User: The target is leucine--tRNA ligase from a Gammaproteobacteria bacterium, possibly just one domain of it: MWNQLGNQNIIIDVEWPEADESLLEKKSIEIAIQINGKLRGQITVDSNLPQIEIEKIAKEQENIRKYIEGKDTKKIIYIDKKLLNFVI

The starting binder is a 116-residue nanobody: EVQLVESGGGQVETGGSLRLSCQASGSFSSIILNAWFRQRPGKEREFVATIFSSDGSTTYGSSVKGRFTISRDNAKSTVYLQMNSLKPEDTAVYYCYAVTRRSASWGQGTQVTVSS

In silico complex, binder last:
């Protein structure tokens, strides 16, 4: 059974494919963060973290916070588990 | 980077209480969110509770709201999950989770078994 998907550093995982850690890695997702439609960063979070928590984490990223700090967010567009866009 | 170690799991009877601890090493002050997840037998891992370091706000999964409380002790670099009114359905491996601005980390898990 092979549970290493889409990774570039497969050397460390070749001998133990059924480990629970491999299951945890499958549950992590990478979410692109945009501001006014322009890519400004990304976060890696568990797939089962609620959207409101993902939004809060995204706002705390240095590359995101500097663009949105002190501004009203007009709209948040979330493409499920893929992309979060802050319209400011 | 942050390393997380859970403790406090064990066996308890229905209606009982347990307190889980998650001790963080490394950059505890860099953590912006702490969470607990659990994996029940035969189920996918599910969200249990979160706490934000910035304002202390908390969020709970619907199945545990009112029975579980997440808290932080900054002096001890530790996050707690107080579990009251435990039910057999709460039997699971409980995982501590932390998010910083740069990364996320998981603990190894601690088993909680609630007997009827």
């Amino acid at each position: 059974m092979w549970n290493q998907l889409g990774n570039q550093n497969i050397i460390i995982d070749v001998e133990w494919p059924e480990a629970d850690e491999s299951l945890l890695e499958k549950k992590s997702i990478e979410i692109a963060i945009q501001i006014n439609g322009k890519l400004r960063g990304q976060i890696t979070v568990d797939s089962n973290l609620p959207q409101i928590e993902i939004e809060k984490i995204a706002k705390e990223q240095e590359n995101i916070r500097k663009y949105i700090e002190g501004k009203d967010t007009k709209k948040i567009i979330y493409i499920d588990k893929k992309l979060l866009n802050f319209v400011i | 980077e942050v390393q997380l170690v859970e403790s406090g799991g064990g066996q308890v009877e229905t209606g009982g209480s347990l307190r889980l601890s998650c001790q963080a090493s490394g950059s505890f002050s860099s953590i912006i969110l702490n969470a607990w997840f659990r994996q029940r037998p035969g189920k996918e891992r599910e969200f249990v509770a979160t706490i934000f370091s910035s304002d202390g706000s908390t969020t709970y999964g619907s199945s545990v709201k009112g029975r579980f409380t997440i808290s932080r002790d900054n002096a001890k670099s530790t996050v707690y999950l107080q579990m009251n009114s435990l039910k057999p359905e709460d039997t699971a491996v409980y995982y501590c989770y932390a998010v910083t601005r740069r990364s996320a980390s998981w603990g190894q898990g601690t088993q909680v078994t609630v007997s009827s």

How does it sit on the target?

Reply: The model cannot place it reliably, so none of its residues has known partners. All structures and binding effects here are inferred by computation rather than observed. Numbering runs sequentially along each chain, not by an antibody scheme, and CDR1 to CDR3 are the nanobody's binding loops.

User: What does Ile32→Phe/Tyr97→Glu do to the binder?

Reply: CDR1 gains an aromatic ring, while CDR3 trades one for a negative charge. The design is predicted to bind worse than the start. Its placement is also uncertain, so contacts cannot explain why.

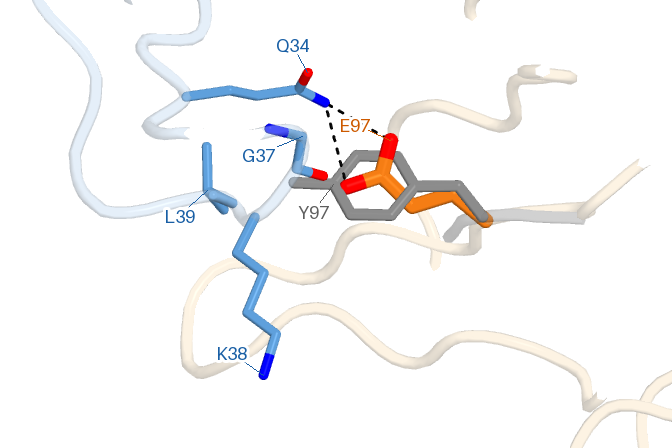
Tyr97→Glu near target Gln34, Gly37, Lys38 and Leu39, with the old binder laid onto the new pose, the old side chain gray, the new one orange and target residues blue. Throughout, dashed lines are the polar contacts of just the one model drawn; the description keeps to bonds found in a majority of the models.

User: And Leu33→Ile/Val99→Thr?

Reply: These replacements move a side-chain branch in CDR1 and put a hydroxyl in place of a methyl in CDR3. The result is less likely to bind than the start, by the model, and no dependable pose emerges.

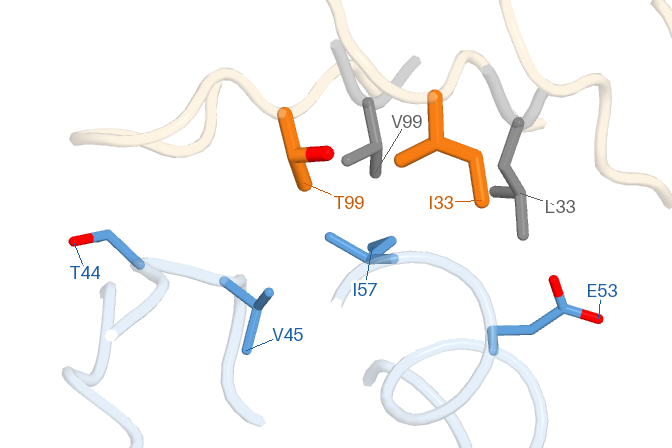
Leu33→Ile/Val99→Thr with target Thr44, Val45, Glu53 and Ile57.

User: What about Ile32→Tyr/Phe52→Tyr?

Reply: CDR1 and CDR2 each receive a ring that can hydrogen-bond. This is inferior to the start by the score, with the binding site still unresolved.

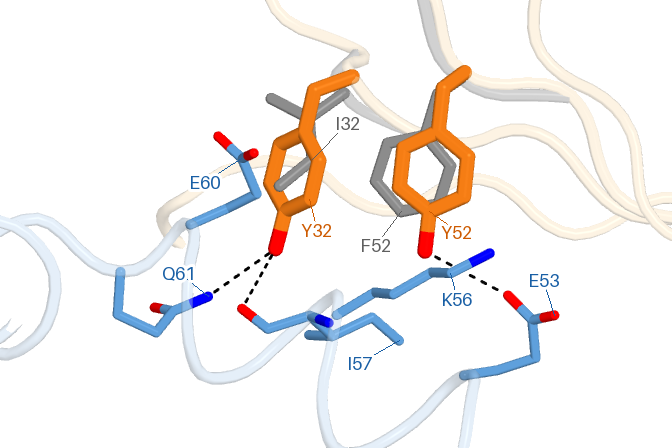
Ile32→Tyr/Phe52→Tyr near target Glu53, Lys56, Ile57, Glu60 and Gln61, with the old binder laid onto the new pose.

User: How does Leu33→Phe/Tyr97→Trp compare?

Reply: It puts larger aromatic side chains in CDR1 and CDR3, and is expected to reduce affinity relative to the start. The added bulk does not settle the pose.

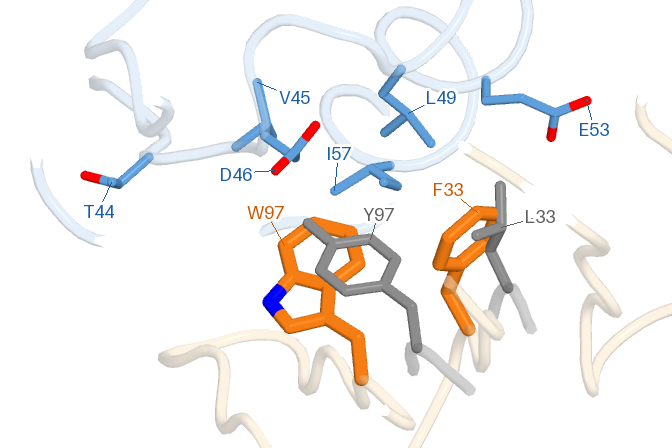
Leu33→Phe/Tyr97→Trp with target Thr44, Val45, Asp46, Leu49, Glu53 and Ile57.

User: What happens with Phe52→Leu/Tyr97→Gly/Arg101→Asn?

Reply: CDR2 loses a ring, and CDR3 loses both a ring and a positive charge. Binding is predicted to be worse than at the start, with no trustworthy contacts to interpret.

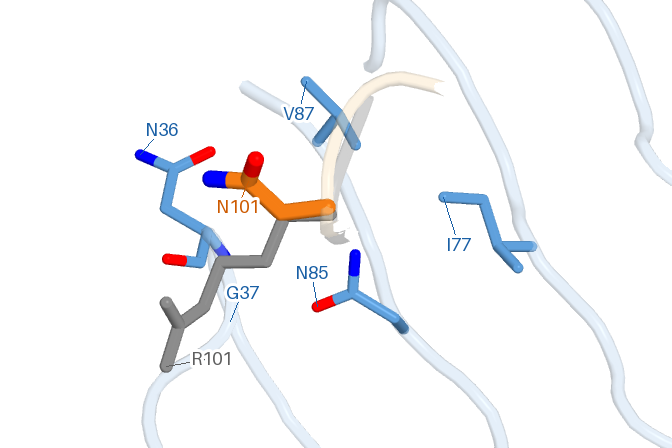
Arg101→Asn near target Asn36, Gly37, Ile77, Asn85 and Val87, with the old binder laid onto the new pose.

User: And Phe52→Glu/Tyr97→Leu/Val99→Ile?

Reply: An acid enters CDR2, while CDR3 positions 97 and 99 both carry branched hydrocarbons. By the model, this is less likely to bind than the start, and its orientation remains in doubt.

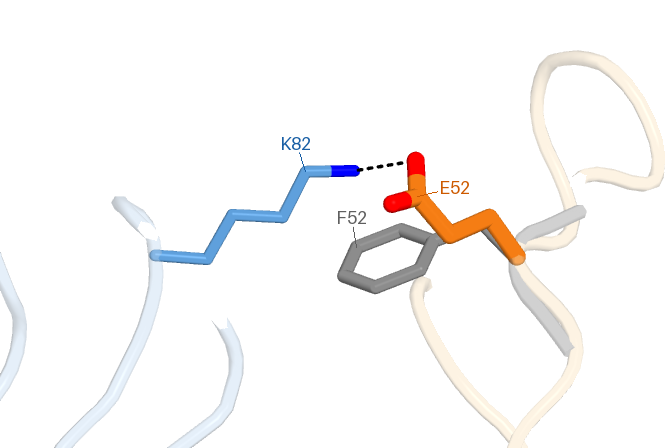
Phe52→Glu near target Lys82, with the old binder laid onto the new pose.

User: What of Ile32→Lys/Phe52→Leu/Val99→Ala?

Reply: These add a positive charge to CDR1 and shrink hydrophobic side chains in the other two loops. They are predicted to destabilize the complex relative to the start, though the pose is too uncertain to show how.

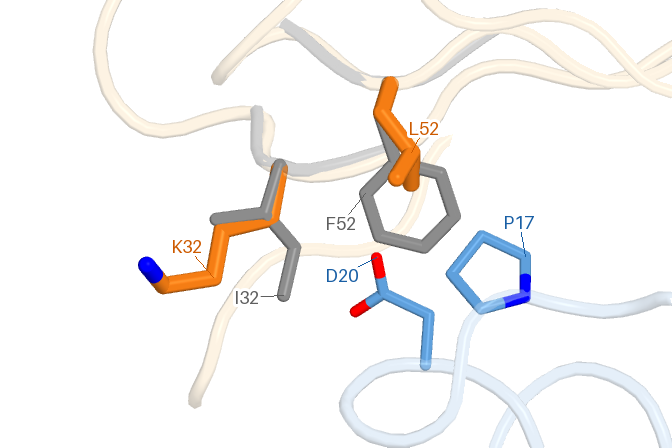
Ile32→Lys/Phe52→Leu near target Pro17 and Asp20, with the old binder laid onto the new pose.

User: How does Ser57→Leu/Tyr97→Met/Arg101→Lys fare?

Reply: CDR2 becomes more hydrophobic, while CDR3 swaps a ring for a flexible chain and keeps its charge. The design is inferior by the score and has no settled position, so the start remains the best design so far.

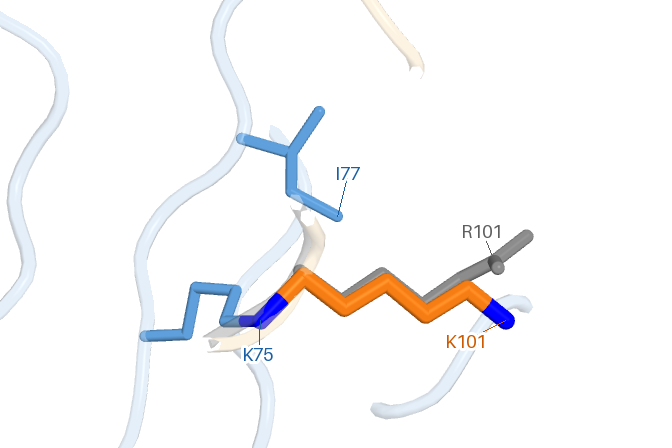
Arg101→Lys near target Lys75 and Ile77, with the old binder laid onto the new pose.

User: What about Leu33→Tyr/Ala104→Asn?

Reply: Neither old residue, in CDR1 and CDR3 respectively, has an established partner. The pair is predicted to bind better and becomes the best design so far, now with a credible pose. Binder Tyr33 rests against Glu53 and Ile57 on a target helix. Binder Asn104 hydrogen-bonds to target Ser28 and lies against Val45, both in strands. A broad ring and a small amide may anchor the two loops on different parts of the site, but their contributions cannot be separated.

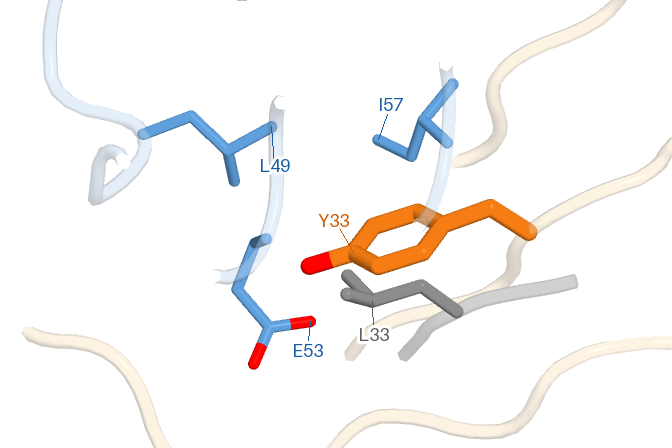
Leu33→Tyr with target Leu49, Glu53 and Ile57.

User: Starting from that design, what does Thr59→Ile do?

Reply: Binder Thr59, in CDR2, only grazes target Glu53 and Lys56. The replacement is expected to reduce affinity greatly and is not kept. The pose becomes unreliable. A larger, wholly nonpolar side chain may be a poor neighbor for those two charges, although such light contacts hardly explain so large a loss.

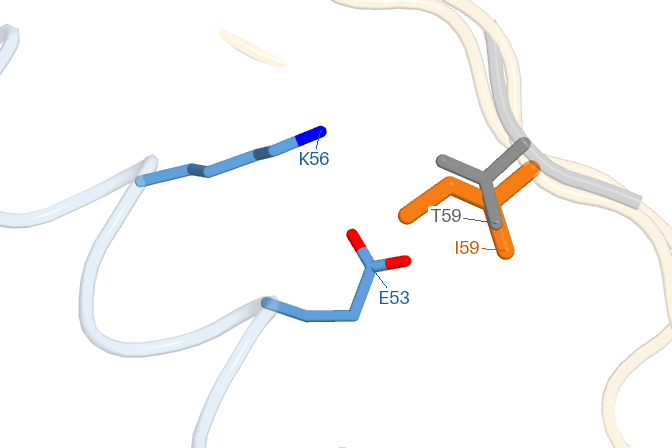
Thr59→Ile with target Glu53 and Lys56.

User: And Phe52→Tyr on its own?

Reply: Binder Phe52, in CDR2, lies across Lys56, Ile57 and Glu60 of the target helix. With tyrosine, the design is predicted to bind worse than the best design so far, so phenylalanine stays. The new ring keeps Lys56 and Glu60 but loses Ile57, while binder Ile32 gains contact with Glu60. Accommodating the hydroxyl may shift the ring off a useful hydrophobic partner.

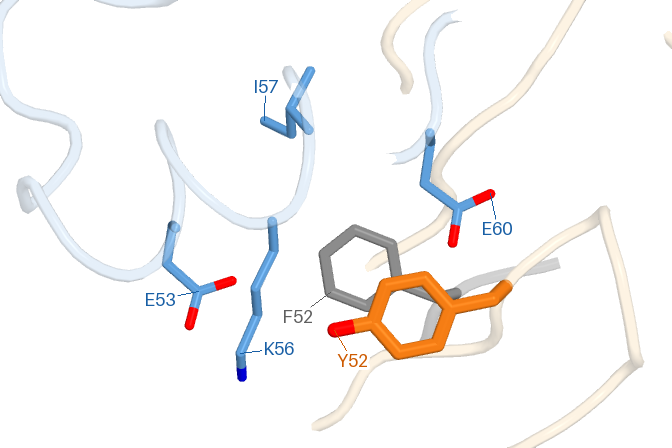
Phe52→Tyr with target Glu53, Lys56, Ile57 and Glu60.

User: What does Arg101→Gln/Arg102→Ser/Ser103→Asp do in CDR3?

Reply: The old residues make only faint contact, Arg101 with target Gln42 and Gln61, and the other two with target Thr44. The design is far more likely to bind, by the model, and all three replacements carry forward.

Binder Gln101 now lies against target Glu62 and hydrogen-bonds to its backbone. Binder Ser102 uses its own backbone to hydrogen-bond with Thr44, which Asp103 merely brushes. Elsewhere, binder Ile32 meets target Ile57 and Glu60, and framework Arg45 comes near the similarly charged target Lys26. Shedding two long, loosely engaged arginines may let the loop seat more closely, but no single replacement can take the credit.

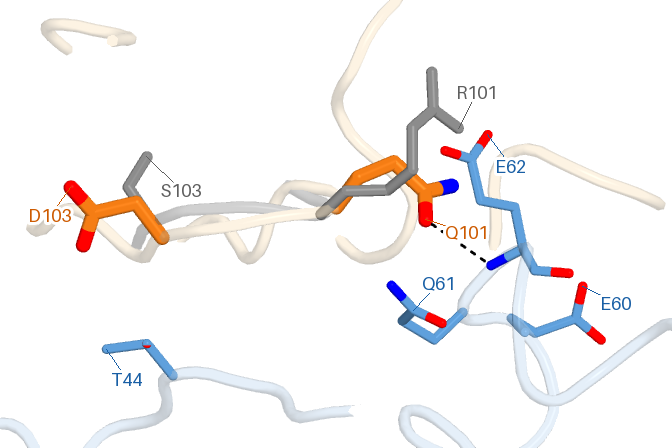
Arg101→Gln/Ser103→Asp with target Thr44, Glu60, Gln61 and Glu62.

User: What about Ser54→Arg?

Reply: Binder Ser54, in CDR2, hydrogen-bonds to target Glu60. The replacement is predicted to stabilize the complex and joins the best design so far. Arg54 forms a salt bridge with Glu60 and also rests against target Arg65. That brings two positive charges close, but the attraction to Glu60 and the added contact probably outweigh the repulsion.

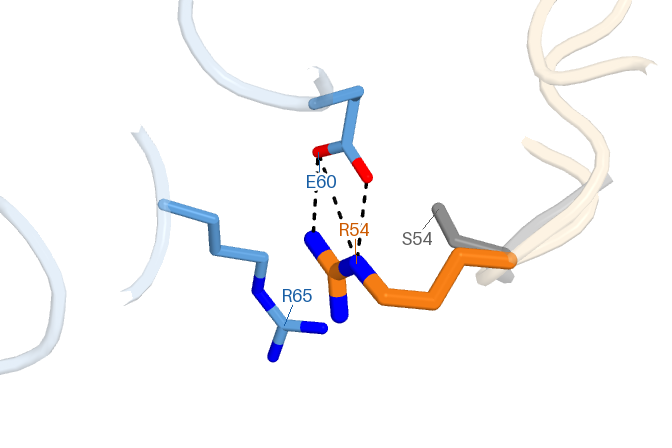
Ser54→Arg with target Glu60 and Arg65.

User: How does Thr50→Asn/Tyr97→Leu compare with that?

Reply: Binder Thr50, in CDR2, just reaches target Glu53. Binder Tyr97, in CDR3, hydrogen-bonds to the backbone of target Asp46 and lies against Asp46 and Leu49. The design is far inferior by the score and is set aside. It can no longer be placed with confidence. Leucine has neither tyrosine's flat ring nor its hydroxyl, a plausible cause, though Asn50 may contribute.

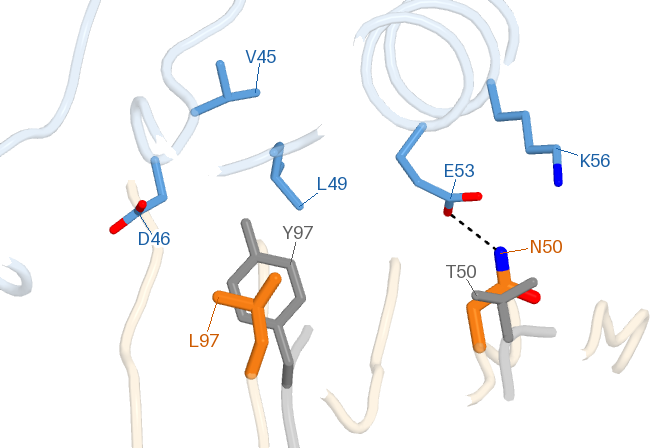
Thr50→Asn/Tyr97→Leu with target Val45, Asp46, Leu49, Glu53 and Lys56.

User: And Tyr33→Lys/Arg54→Gly?

Reply: In the best design so far, binder Tyr33 covers target Glu53 and Ile57 and also hydrogen-bonds to Glu53. Binder Arg54 pairs with target Glu60 beside Arg65. Replacing both is predicted to make binding much worse, so both stay. The pose is no longer dependable. Lysine could in principle pair with Glu53, but it lacks a ring to cover Ile57, and glycine cannot make a salt bridge. Either loss, or both, could loosen the hold on the helix.

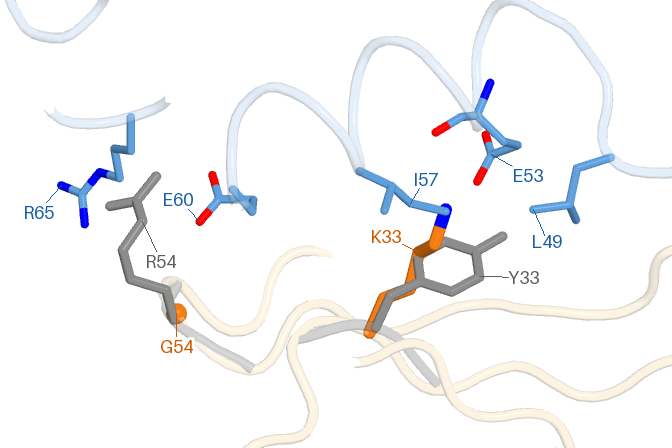
Tyr33→Lys/Arg54→Gly near target Leu49, Glu53, Ile57, Glu60 and Arg65, with the variant laid onto the earlier design's pose.

User: What happens with Tyr97→Glu/Ser102→Ile/Asp103→Asn?

Reply: In CDR3, Tyr97 engages target Asp46 and Leu49, Ser102 makes its backbone bond to target Thr44, and Asp103 skims Thr44. The combination is expected to reduce affinity sharply and is not kept. Its placement is uncertain, but Glu97 would bring a negative charge near Asp46 while removing the ring against Leu49. Isoleucine, bulkier and branched, might also disturb the backbone at 102. The three effects cannot be untangled.

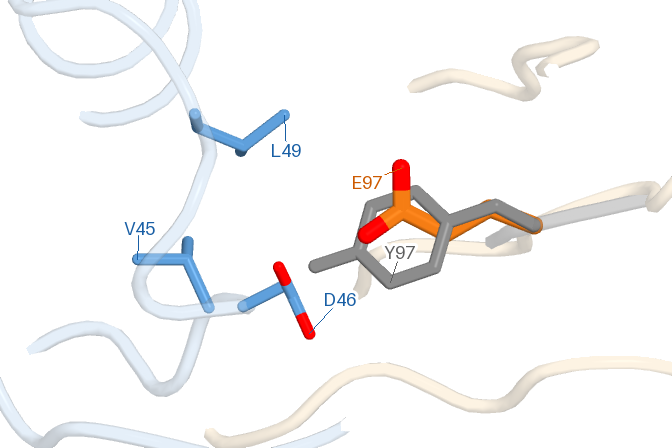
Tyr97→Glu near target Val45, Asp46 and Leu49, with the variant laid onto the earlier design's pose.

User: Which design is best overall?

Reply: The one carrying Leu33→Tyr/Ser54→Arg/Arg101→Gln/Arg102→Ser/Ser103→Asp/Ala104→Asn. It is predicted to bind far better than the start, with a confidently modelled interface.

Its sequence is: EVQLVESGGGQVETGGSLRLSCQASGSFSSIIYNAWFRQRPGKEREFVATIFSRDGSTTYGSSVKGRFTISRDNAKSTVYLQMNSLKPEDTAVYYCYAVTQSDNSWGQGTQVTVSS

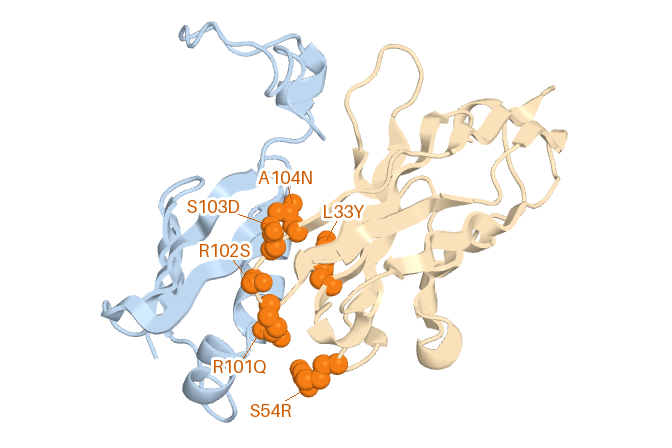
The whole final complex, with the target pale blue, the binder pale orange and side chains that differ from the start as orange spheres.

User: What does this target want from a binder?

Reply: The predictions favor a binder that spans the target's helical face and the neighboring strands. On the helix, target Ile57 is the hydrophobic center, met by binder Ile32, Tyr33, Phe52 and Val99. The acids around it suit a hydrogen-bonding ring at binder position 33 for Glu53 and an arginine at 54 for Glu60.

Along the strands and adjoining loops, the favored binder has Tyr97 against target Asp46 and Leu49, supported by framework Phe37 at Leu49 and Trp106 at Lys26 and Asp46. Uncharged polar residues suit the rest of the CDR3 contact, with Gln101 bonding to the backbone of target Glu62, the Ser102 backbone to Thr44, and Asn104 to Ser28. These three come from combined replacements, so their individual value is uncertain.

The clearest things to avoid, by the model, are tyrosine at binder position 52 and isoleucine at 59, each unfavorable on its own. Combined replacements also argue against keeping the arginine pair at 101 and 102, giving up Tyr33 and Arg54 together, or replacing Tyr97, since every design that loses that tyrosine is predicted to bind worse.